Designing a minibinder against a DUF3189 family protein

A phenylalanine on one of the target's helices marks the centre of this site, with other nonpolar residues around it and arginine and lysine along the rim. The target is a DUF3189 family protein from a Bacillota bacterium, and the binder has 63 residues in three helices. All structures and binding effects here come from computer modelling, not measurement.

Target sequence: MIYFYHCYRGAHLSCVAAALHLKRIQPSAGVKEILSLEYFDVLQNRDMGVPVLAGYSQGNPVCFVGLGSGSKIFARFADSLTTKMQVPLQYKSVDCLECINLLTRIGGFISRFKGLKQIGRYLAARGVHKNLDKIFALVLQARGS

Starting binder: MSKKEKLAKDASKGFGKFFKAVSKKTKKKGDKDFDKVFDEVLKEVNKNYSLRSVLYSIFGIPP

The two are predicted to dock like this:
């Protein structure tokens, strides 16, 4: 089973969801722990569609990815990959965008500007932290626990 | 970086190039042409032996 946590850029919500799945942070984590994640606010627009393997949970690969406007065709792509390449692909895709909030959006936008990266990262981490319980609920639902 | 981790990164990049090419061309041609676009891009992917050989590390795909 391959887990794909996805959002628009793959830099915030899905990155944190993968970290929760792998138990690298706890659902009680603060902003400091979120900011310490290796890939938090790292992926850029040029990285869209490229899954990042965050690790393995009980032998299951756990990935996060930014799908941008391509989220609508991801299922068709995965199904075609299975049928046309004859790959027995078992995957779960988890849409993390329902956990987005304005602060995460603003922080993520600001962090793209070189002189504002640290401020933007902090605001994005604050936004993620506010919805950390919602993100964890998605992770528990995806794992079936 | 281990050999397993490097192979996984290479496979992820290949997957991303595949997905982006299909997504971009499908937007230009329309959703009804998805299968034709997928087959065109798959032909290019199949010419890239390194992509085929490393997909195993992420997706369990036979080489």
């Amino acid at each position: 089973m391959i887990y794909f946590y996805h959002c628009y850029r793959g830099a915030h919500l899905s990155c944190v969801a993968a970290a929760l799945h792998l138990k690298r942070i706890q659902p009680s984590a603060g902003v400091k722990e979120i900011l310490s994640l290796e890939y938090f606010d790292v992926l850029q627009n040029r990285d869209m569609g490229v899954p990042v393997l965050a690790g393995y949970s009980q032998g299951n690969p756990v990935c996060f990815v930014g799908l941008g406007s391509g989220s609508k065709i991801f299922a068709r792509f995965a199904d075609s990959l299975t049928t046309k390449m004859q790959v027995p692909l078992q995957y779960k895709s988890v849409d993390c965008l329902e956990c987005i909030n304005l602060l995460t959006r603003i922080g993520g936008f600001i962090s793209r500007f070189k002189g504002l990266k640290q401020i933007g990262r902090y605001l994005a981490a604050r936004g993620v932290h506010k919805n950390l319980d919602k993100i964890f609920a998605l992770v528990l639902q995806a794992r079936g626990s | 970086m281990s050999k397993k981790e490097k192979l996984a990164k290479d496979a992820s990049k290949g997957f991303g190039k595949f997905f982006k090419a299909v997504s971009k061309k499908t937007k230009k041609k329309g959703d009804k042409d998805f299968d034709k676009v997928f087959d065109e891009v798959l032909k290019e992917v199949n010419k890239n032996y390194s992509l085929r050989s490393v997909l195993y590390s992420i997706f369990g795909i036979p080489p």

That central residue is the target's F77, which the binder surrounds with F15, F18, F19 and V22 from its first helix and F34 and F38 from its second. Each mutant is built on the current lead, initially the starting binder, and compared with it.

Mutant 1. F to L at position 15, with F to I at position 19, seems to diminish predicted affinity. In the lead, these first-helix rings share the target's F74 and F77, while F15 also covers P51 and F19 reaches G49, L67, G70 and I73. The mutant has no reliable bound structure. Smaller aliphatic side chains may underfill this surface, although the two effects cannot be separated.

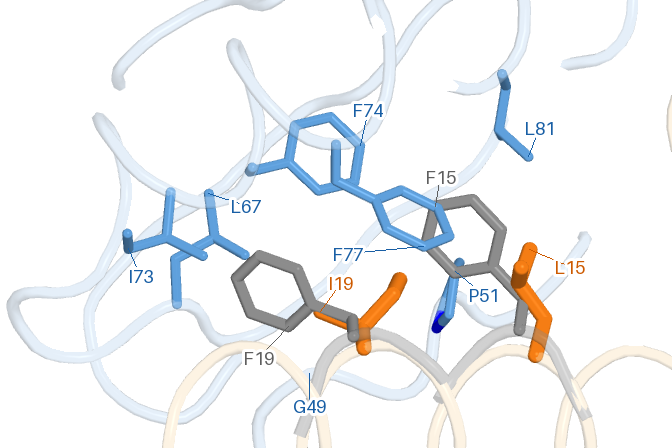
F19I and F15L near the target's P51, L67, I73, F74 and F77, with old side chains gray, new ones orange and target residues blue. Here and below, any dashes link polar atoms that lie close in one sampled model; a bond that most other predictions lack is treated as absent in the text.

Mutant 2. With L to D at position 42 installed, the design is expected to be a roughly equivalent binder. L42, on the second helix, lies against the target's M85. Aspartate makes no lasting contact, but the binder's Y56 now meets the target's V87, which may compensate. The lead is unchanged.

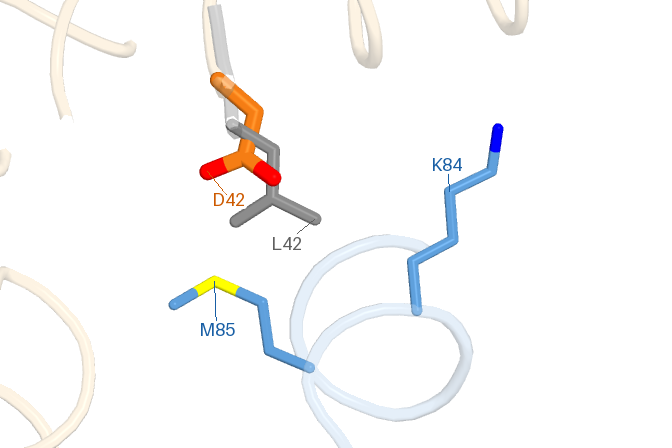
L42D beside the target's K84 and M85.

Mutant 3. With K to R at position 27 and F to Q at position 34, the binder is predicted to hold the target far less firmly. K27, on the first helix, has no steady partner, whereas F34 rests on the target's R76 and F77. No dependable pose emerges. Replacing that ring with a polar amide is the likelier cause, though this pair cannot establish it.

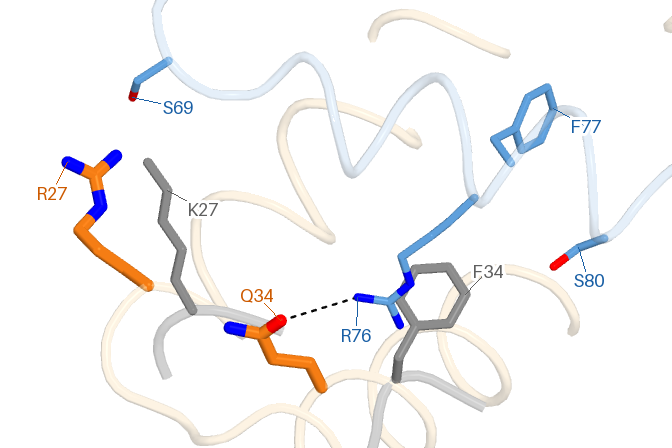
F34Q and K27R with the target's S69, R76, F77 and S80.

Mutant 4. F to H at position 15, with F to I at position 38, seems to diminish modelled affinity sharply. Both original rings touch the target's F77, and F38 also lies along S80 and K84. The mutant cannot be placed with confidence. Histidine is more polar and isoleucine shorter, so either could weaken the nonpolar cover around F77.

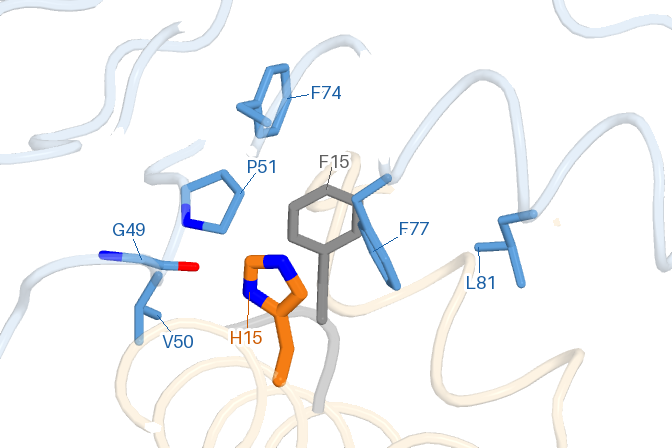
F15H near the target's P51, F74, F77 and L81.

Mutant 5. With K to W at position 20 installed, the design should prove about an equivalent binder, by prediction. K20 hydrogen-bonds from the first helix to the backbone of the target's R46 and M48. Tryptophan instead lies on M48, G49 and L67, apparently an even trade of polar bonds for packing. The lead keeps lysine.

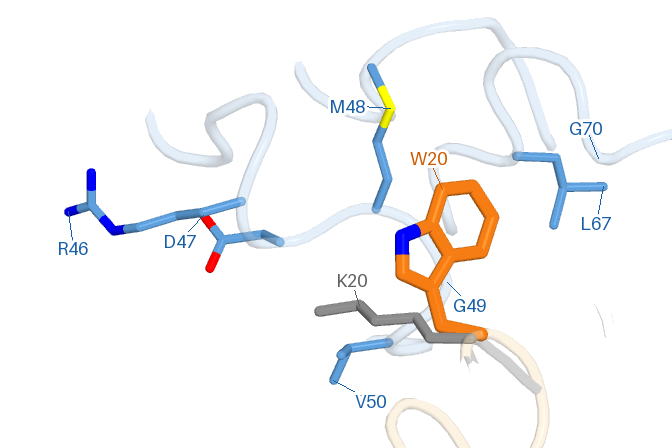
K20W by the target's R46, M48, G49 and L67.

Mutant 6. With L to E at position 42 and S to D at position 57, the modelled binder holds the target less firmly. L42's contact with the target's M85 is at stake, while S57, on the third helix, has no stable contact. The resulting pose is uncertain. Since aspartate is tolerated at 42, losing leucine seems an insufficient explanation; the longer acid, the mutation at 57 or their combination may be responsible.

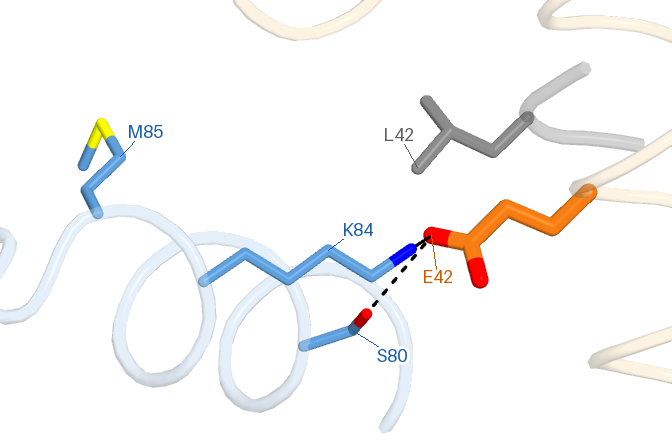
L42E with the target's S80, K84 and M85.

Mutant 7. K to E at position 9, with F to Y at position 15, seems to lower predicted affinity. K9, on the first helix, does not steadily touch the target, and the mutant yields no trustworthy complex. Tyrosine's hydroxyl may sit poorly among the target's P51, F74 and F77, but the charge reversal could also contribute.

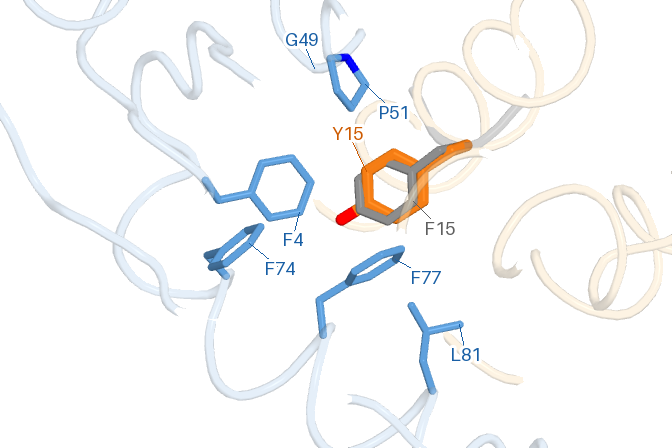
F15Y among the target's F4, P51, F74, F77 and L81.

Mutant 8. With F to L at position 34 installed, the design is predicted to be a far inferior binder. This lone mutation removes the ring from the target's R76 and F77 and leaves no convincing pose. Leucine is still hydrophobic, which suggests that the position needs phenylalanine's size or flat face.

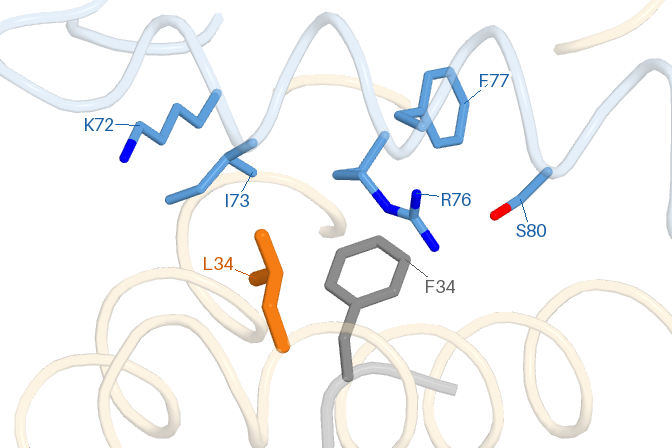
F34L near the target's I73, R76, F77 and S80.

Mutant 9. With F to D at position 34, the binder is expected to grip the target much less firmly. An acid might in principle pair with the target's R76, but no reliable arrangement appears. Any attraction presumably fails to repay the lost packing on R76 and F77.

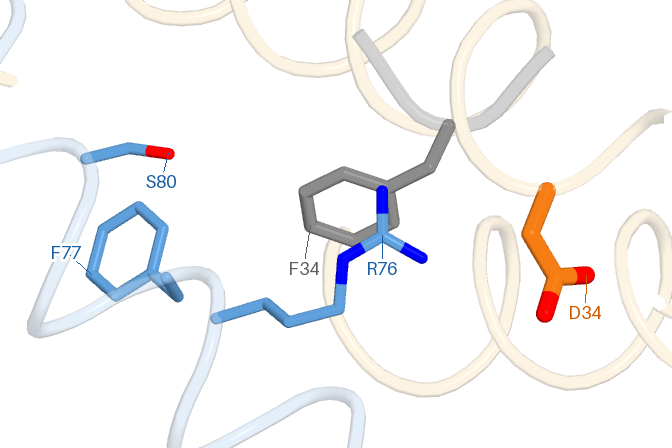
F34D beside the target's R76, F77 and S80.

Mutant 10. S to A at position 23, with L to M at position 51, seems to enhance predicted affinity. On the first helix, S23 only grazes the target's I73, whereas alanine settles against it. On the third, methionine reaches the target's M85, which L51 does not steadily touch. The binder's F15 also shifts from F74 to L81, and its F59 from L89 to C63. Both mutations add nonpolar contact and either may explain the gain; both are carried into the new lead.

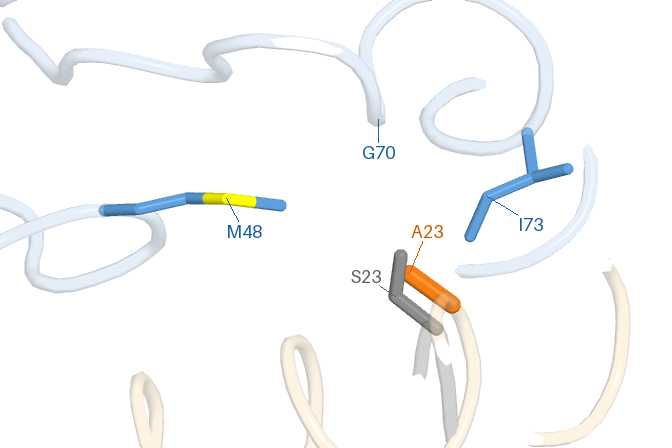
S23A with the target's M48, G70 and I73.

Mutant 11. With I to L at position 58 installed, the design is computed to be a superior binder. This third-helix residue brushes the target's L53 and Y56 before and after, and leucine adds a light touch on P51. A backbone hydrogen bond also forms between the binder's G16 and the target's G49. Direct contacts explain little, so the benefit may come from better seating of the helices. This becomes the current lead.

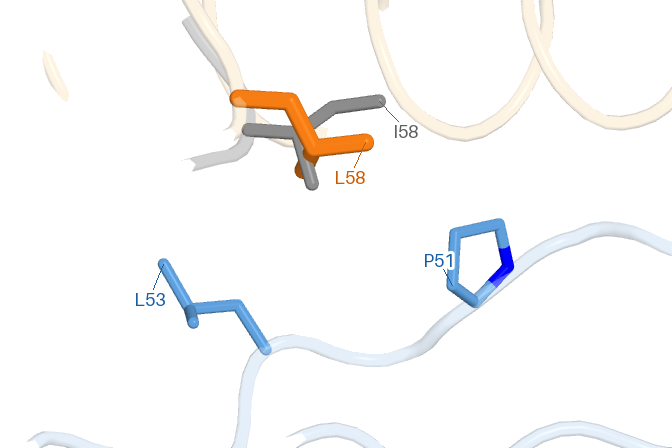
I58L near the target's P51 and L53.

Mutant 12. With F to M at position 34, the binder holds the target far less firmly in the prediction. In the current lead, F34 spans the target's I73, R76 and F77; with methionine, the pose is unresolved. A flexible nonpolar chain apparently cannot replace the rigid ring.

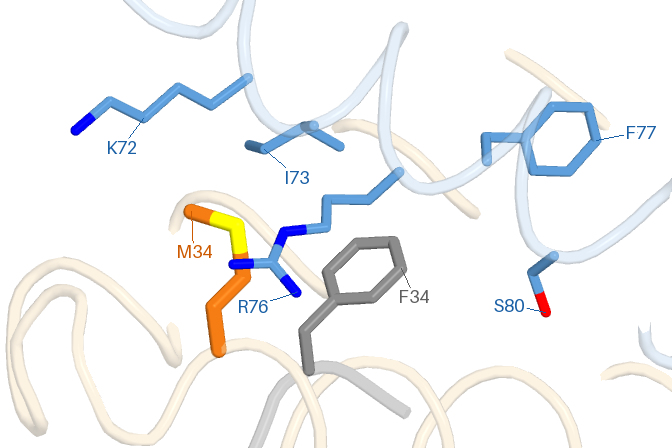
F34M near the target's I73, R76 and F77.

Mutant 13. F to T at position 19, with D to S at position 35, seems to reduce predicted affinity greatly. Threonine keeps contact with the target's F77 and hydrogen-bonds to the G49 backbone, but gives up M48, L67, G70, I73 and F74. On the second helix, S35 hydrogen-bonds to the target's K84, against which D35 rests in the lead. The binder's G16 loses its backbone bond, while its D31 gains a salt bridge to R76. The vacated space at 19 is the probable cost, though it is not tested alone.

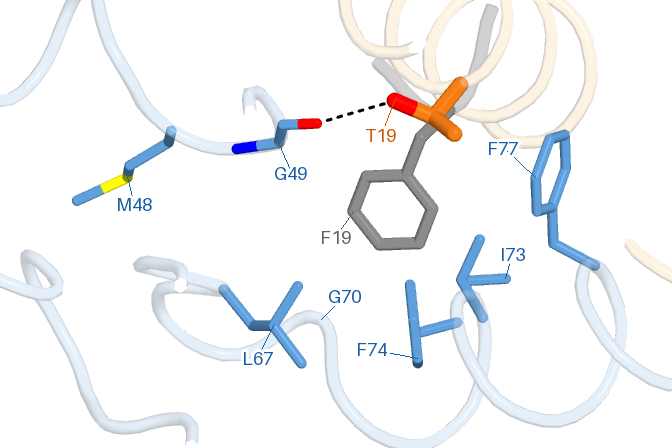
F19T with the target's M48, G49, L67, I73, F74 and F77.

Mutant 14. With F to S at position 15 and F to L at position 59 installed, the design is expected to be a much inferior binder. Serine abandons the target's F77 and L81 and only skims G49, V50 and P51. On the third helix, L59 keeps the target's F4 but exchanges I2 and C63 for L89. The binder's L58 now meets F77 and L81, yet its S12 and G16 lose their hydrogen bonds. Shrinking both side chains appears to unseat the first helix.

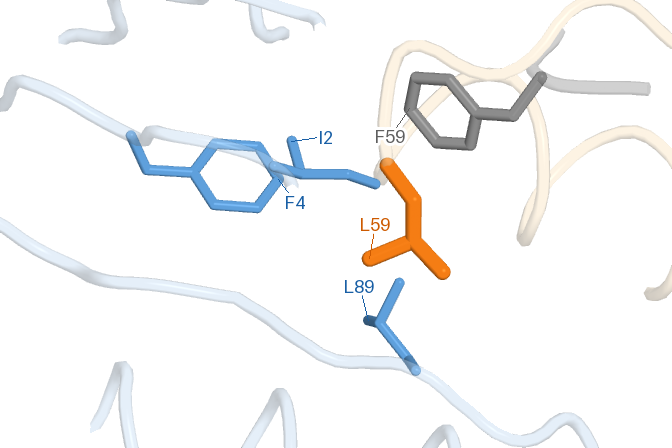
F59L with the target's I2, F4 and L89, the old binder being laid onto the new pose.

Mutant 15. With A to I at position 8 and D to E at position 31, the binder is predicted to hold the target more firmly. Isoleucine, on the first helix, reaches the target's L53, where alanine has no steady contact. The loop residue E31 retains its backbone hydrogen bond to the target's R76 and adds a salt bridge with K72. Extra reach plausibly helps at both positions, though their shares are unknown. The lead takes both mutations.

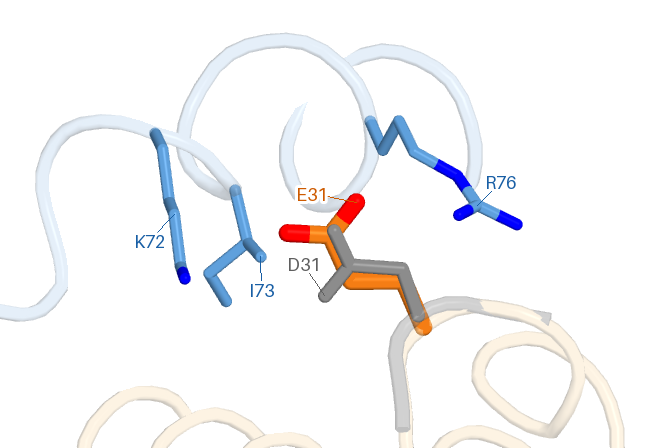
D31E with the target's K72, I73 and R76.

Mutant 16. F to Y at position 59 seems to diminish computed affinity severely. F59 nestles among the target's I2, F4, P61 and C63. Tyrosine hydrogen-bonds to the backbone of M1, I2 and Q90 but leaves F4 and C63, and the binder's D35 and D39 stop packing on K84. Satisfying the hydroxyl seems to pull the ring out of its nonpolar seat.

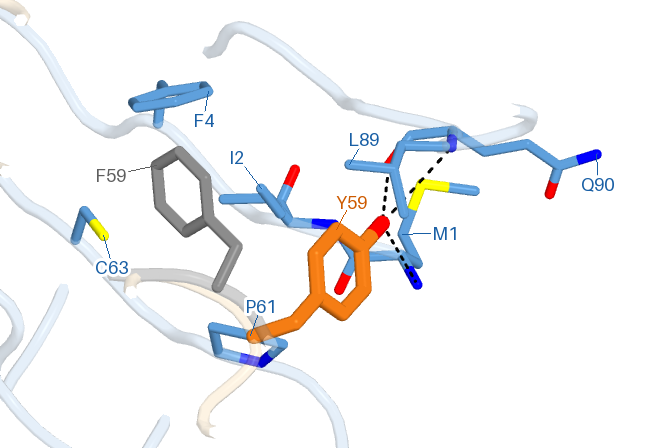
Close-up of F59Y among the target's M1, I2, F4, P61, C63, L89 and Q90.

Mutant 17. With F to M at position 15 installed, the design is predicted to be an inferior binder. Methionine touches the same target residues as phenylalanine, P51, F77 and L81, so the contacts do not explain the loss. A rigid ring may simply fill the space better.

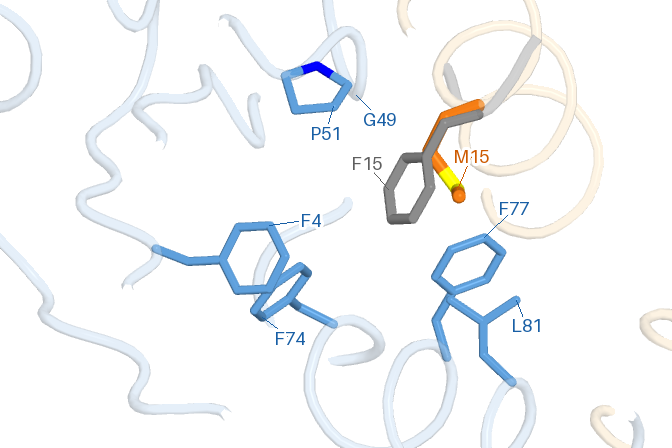
F15M near the target's P51, F74, F77 and L81.

The best design overall is mutant 15, carrying A to I at position 8, S to A at 23, D to E at 31, L to M at 51 and I to L at 58. Its interface is confidently modelled, and it is predicted to bind far better than the starting design.

Final binder: MSKKEKLIKDASKGFGKFFKAVAKKTKKKGEKDFDKVFDEVLKEVNKNYSMRSVLYSLFGIPP

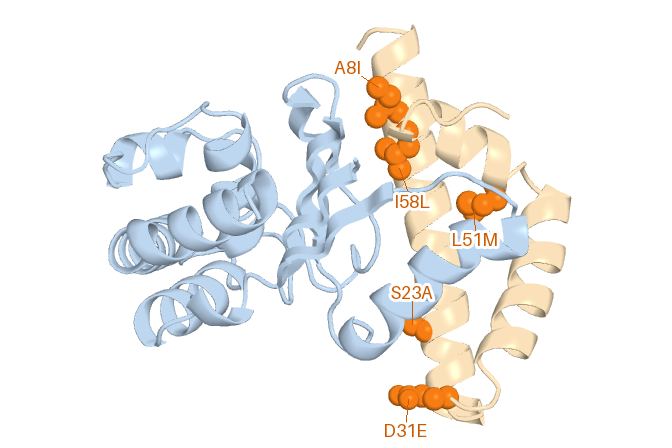
The whole final complex, with the target pale blue, the binder pale orange and side chains that differ from the start as orange spheres.

The predictions favor a phenylalanine core: binder positions 15, 19, 34 and 38 around the target's F77, and 59 against I2, F4, P61 and C63. Single mutations support this at 15, 34 and 59, while the evidence at 19 and 38 comes only from pairs. Around that core, they favor leucine at 58 and, as pairs, alanine at 23 with methionine at 51, and isoleucine at 8 with glutamate at 31. These add nonpolar contact with the target's I73, M85 and L53 and an acid for K72. Position 20 tolerates tryptophan, and 42 aspartate. The changes to avoid are smaller, more flexible or more polar replacements for the core rings, even those that offer new hydrogen bonds.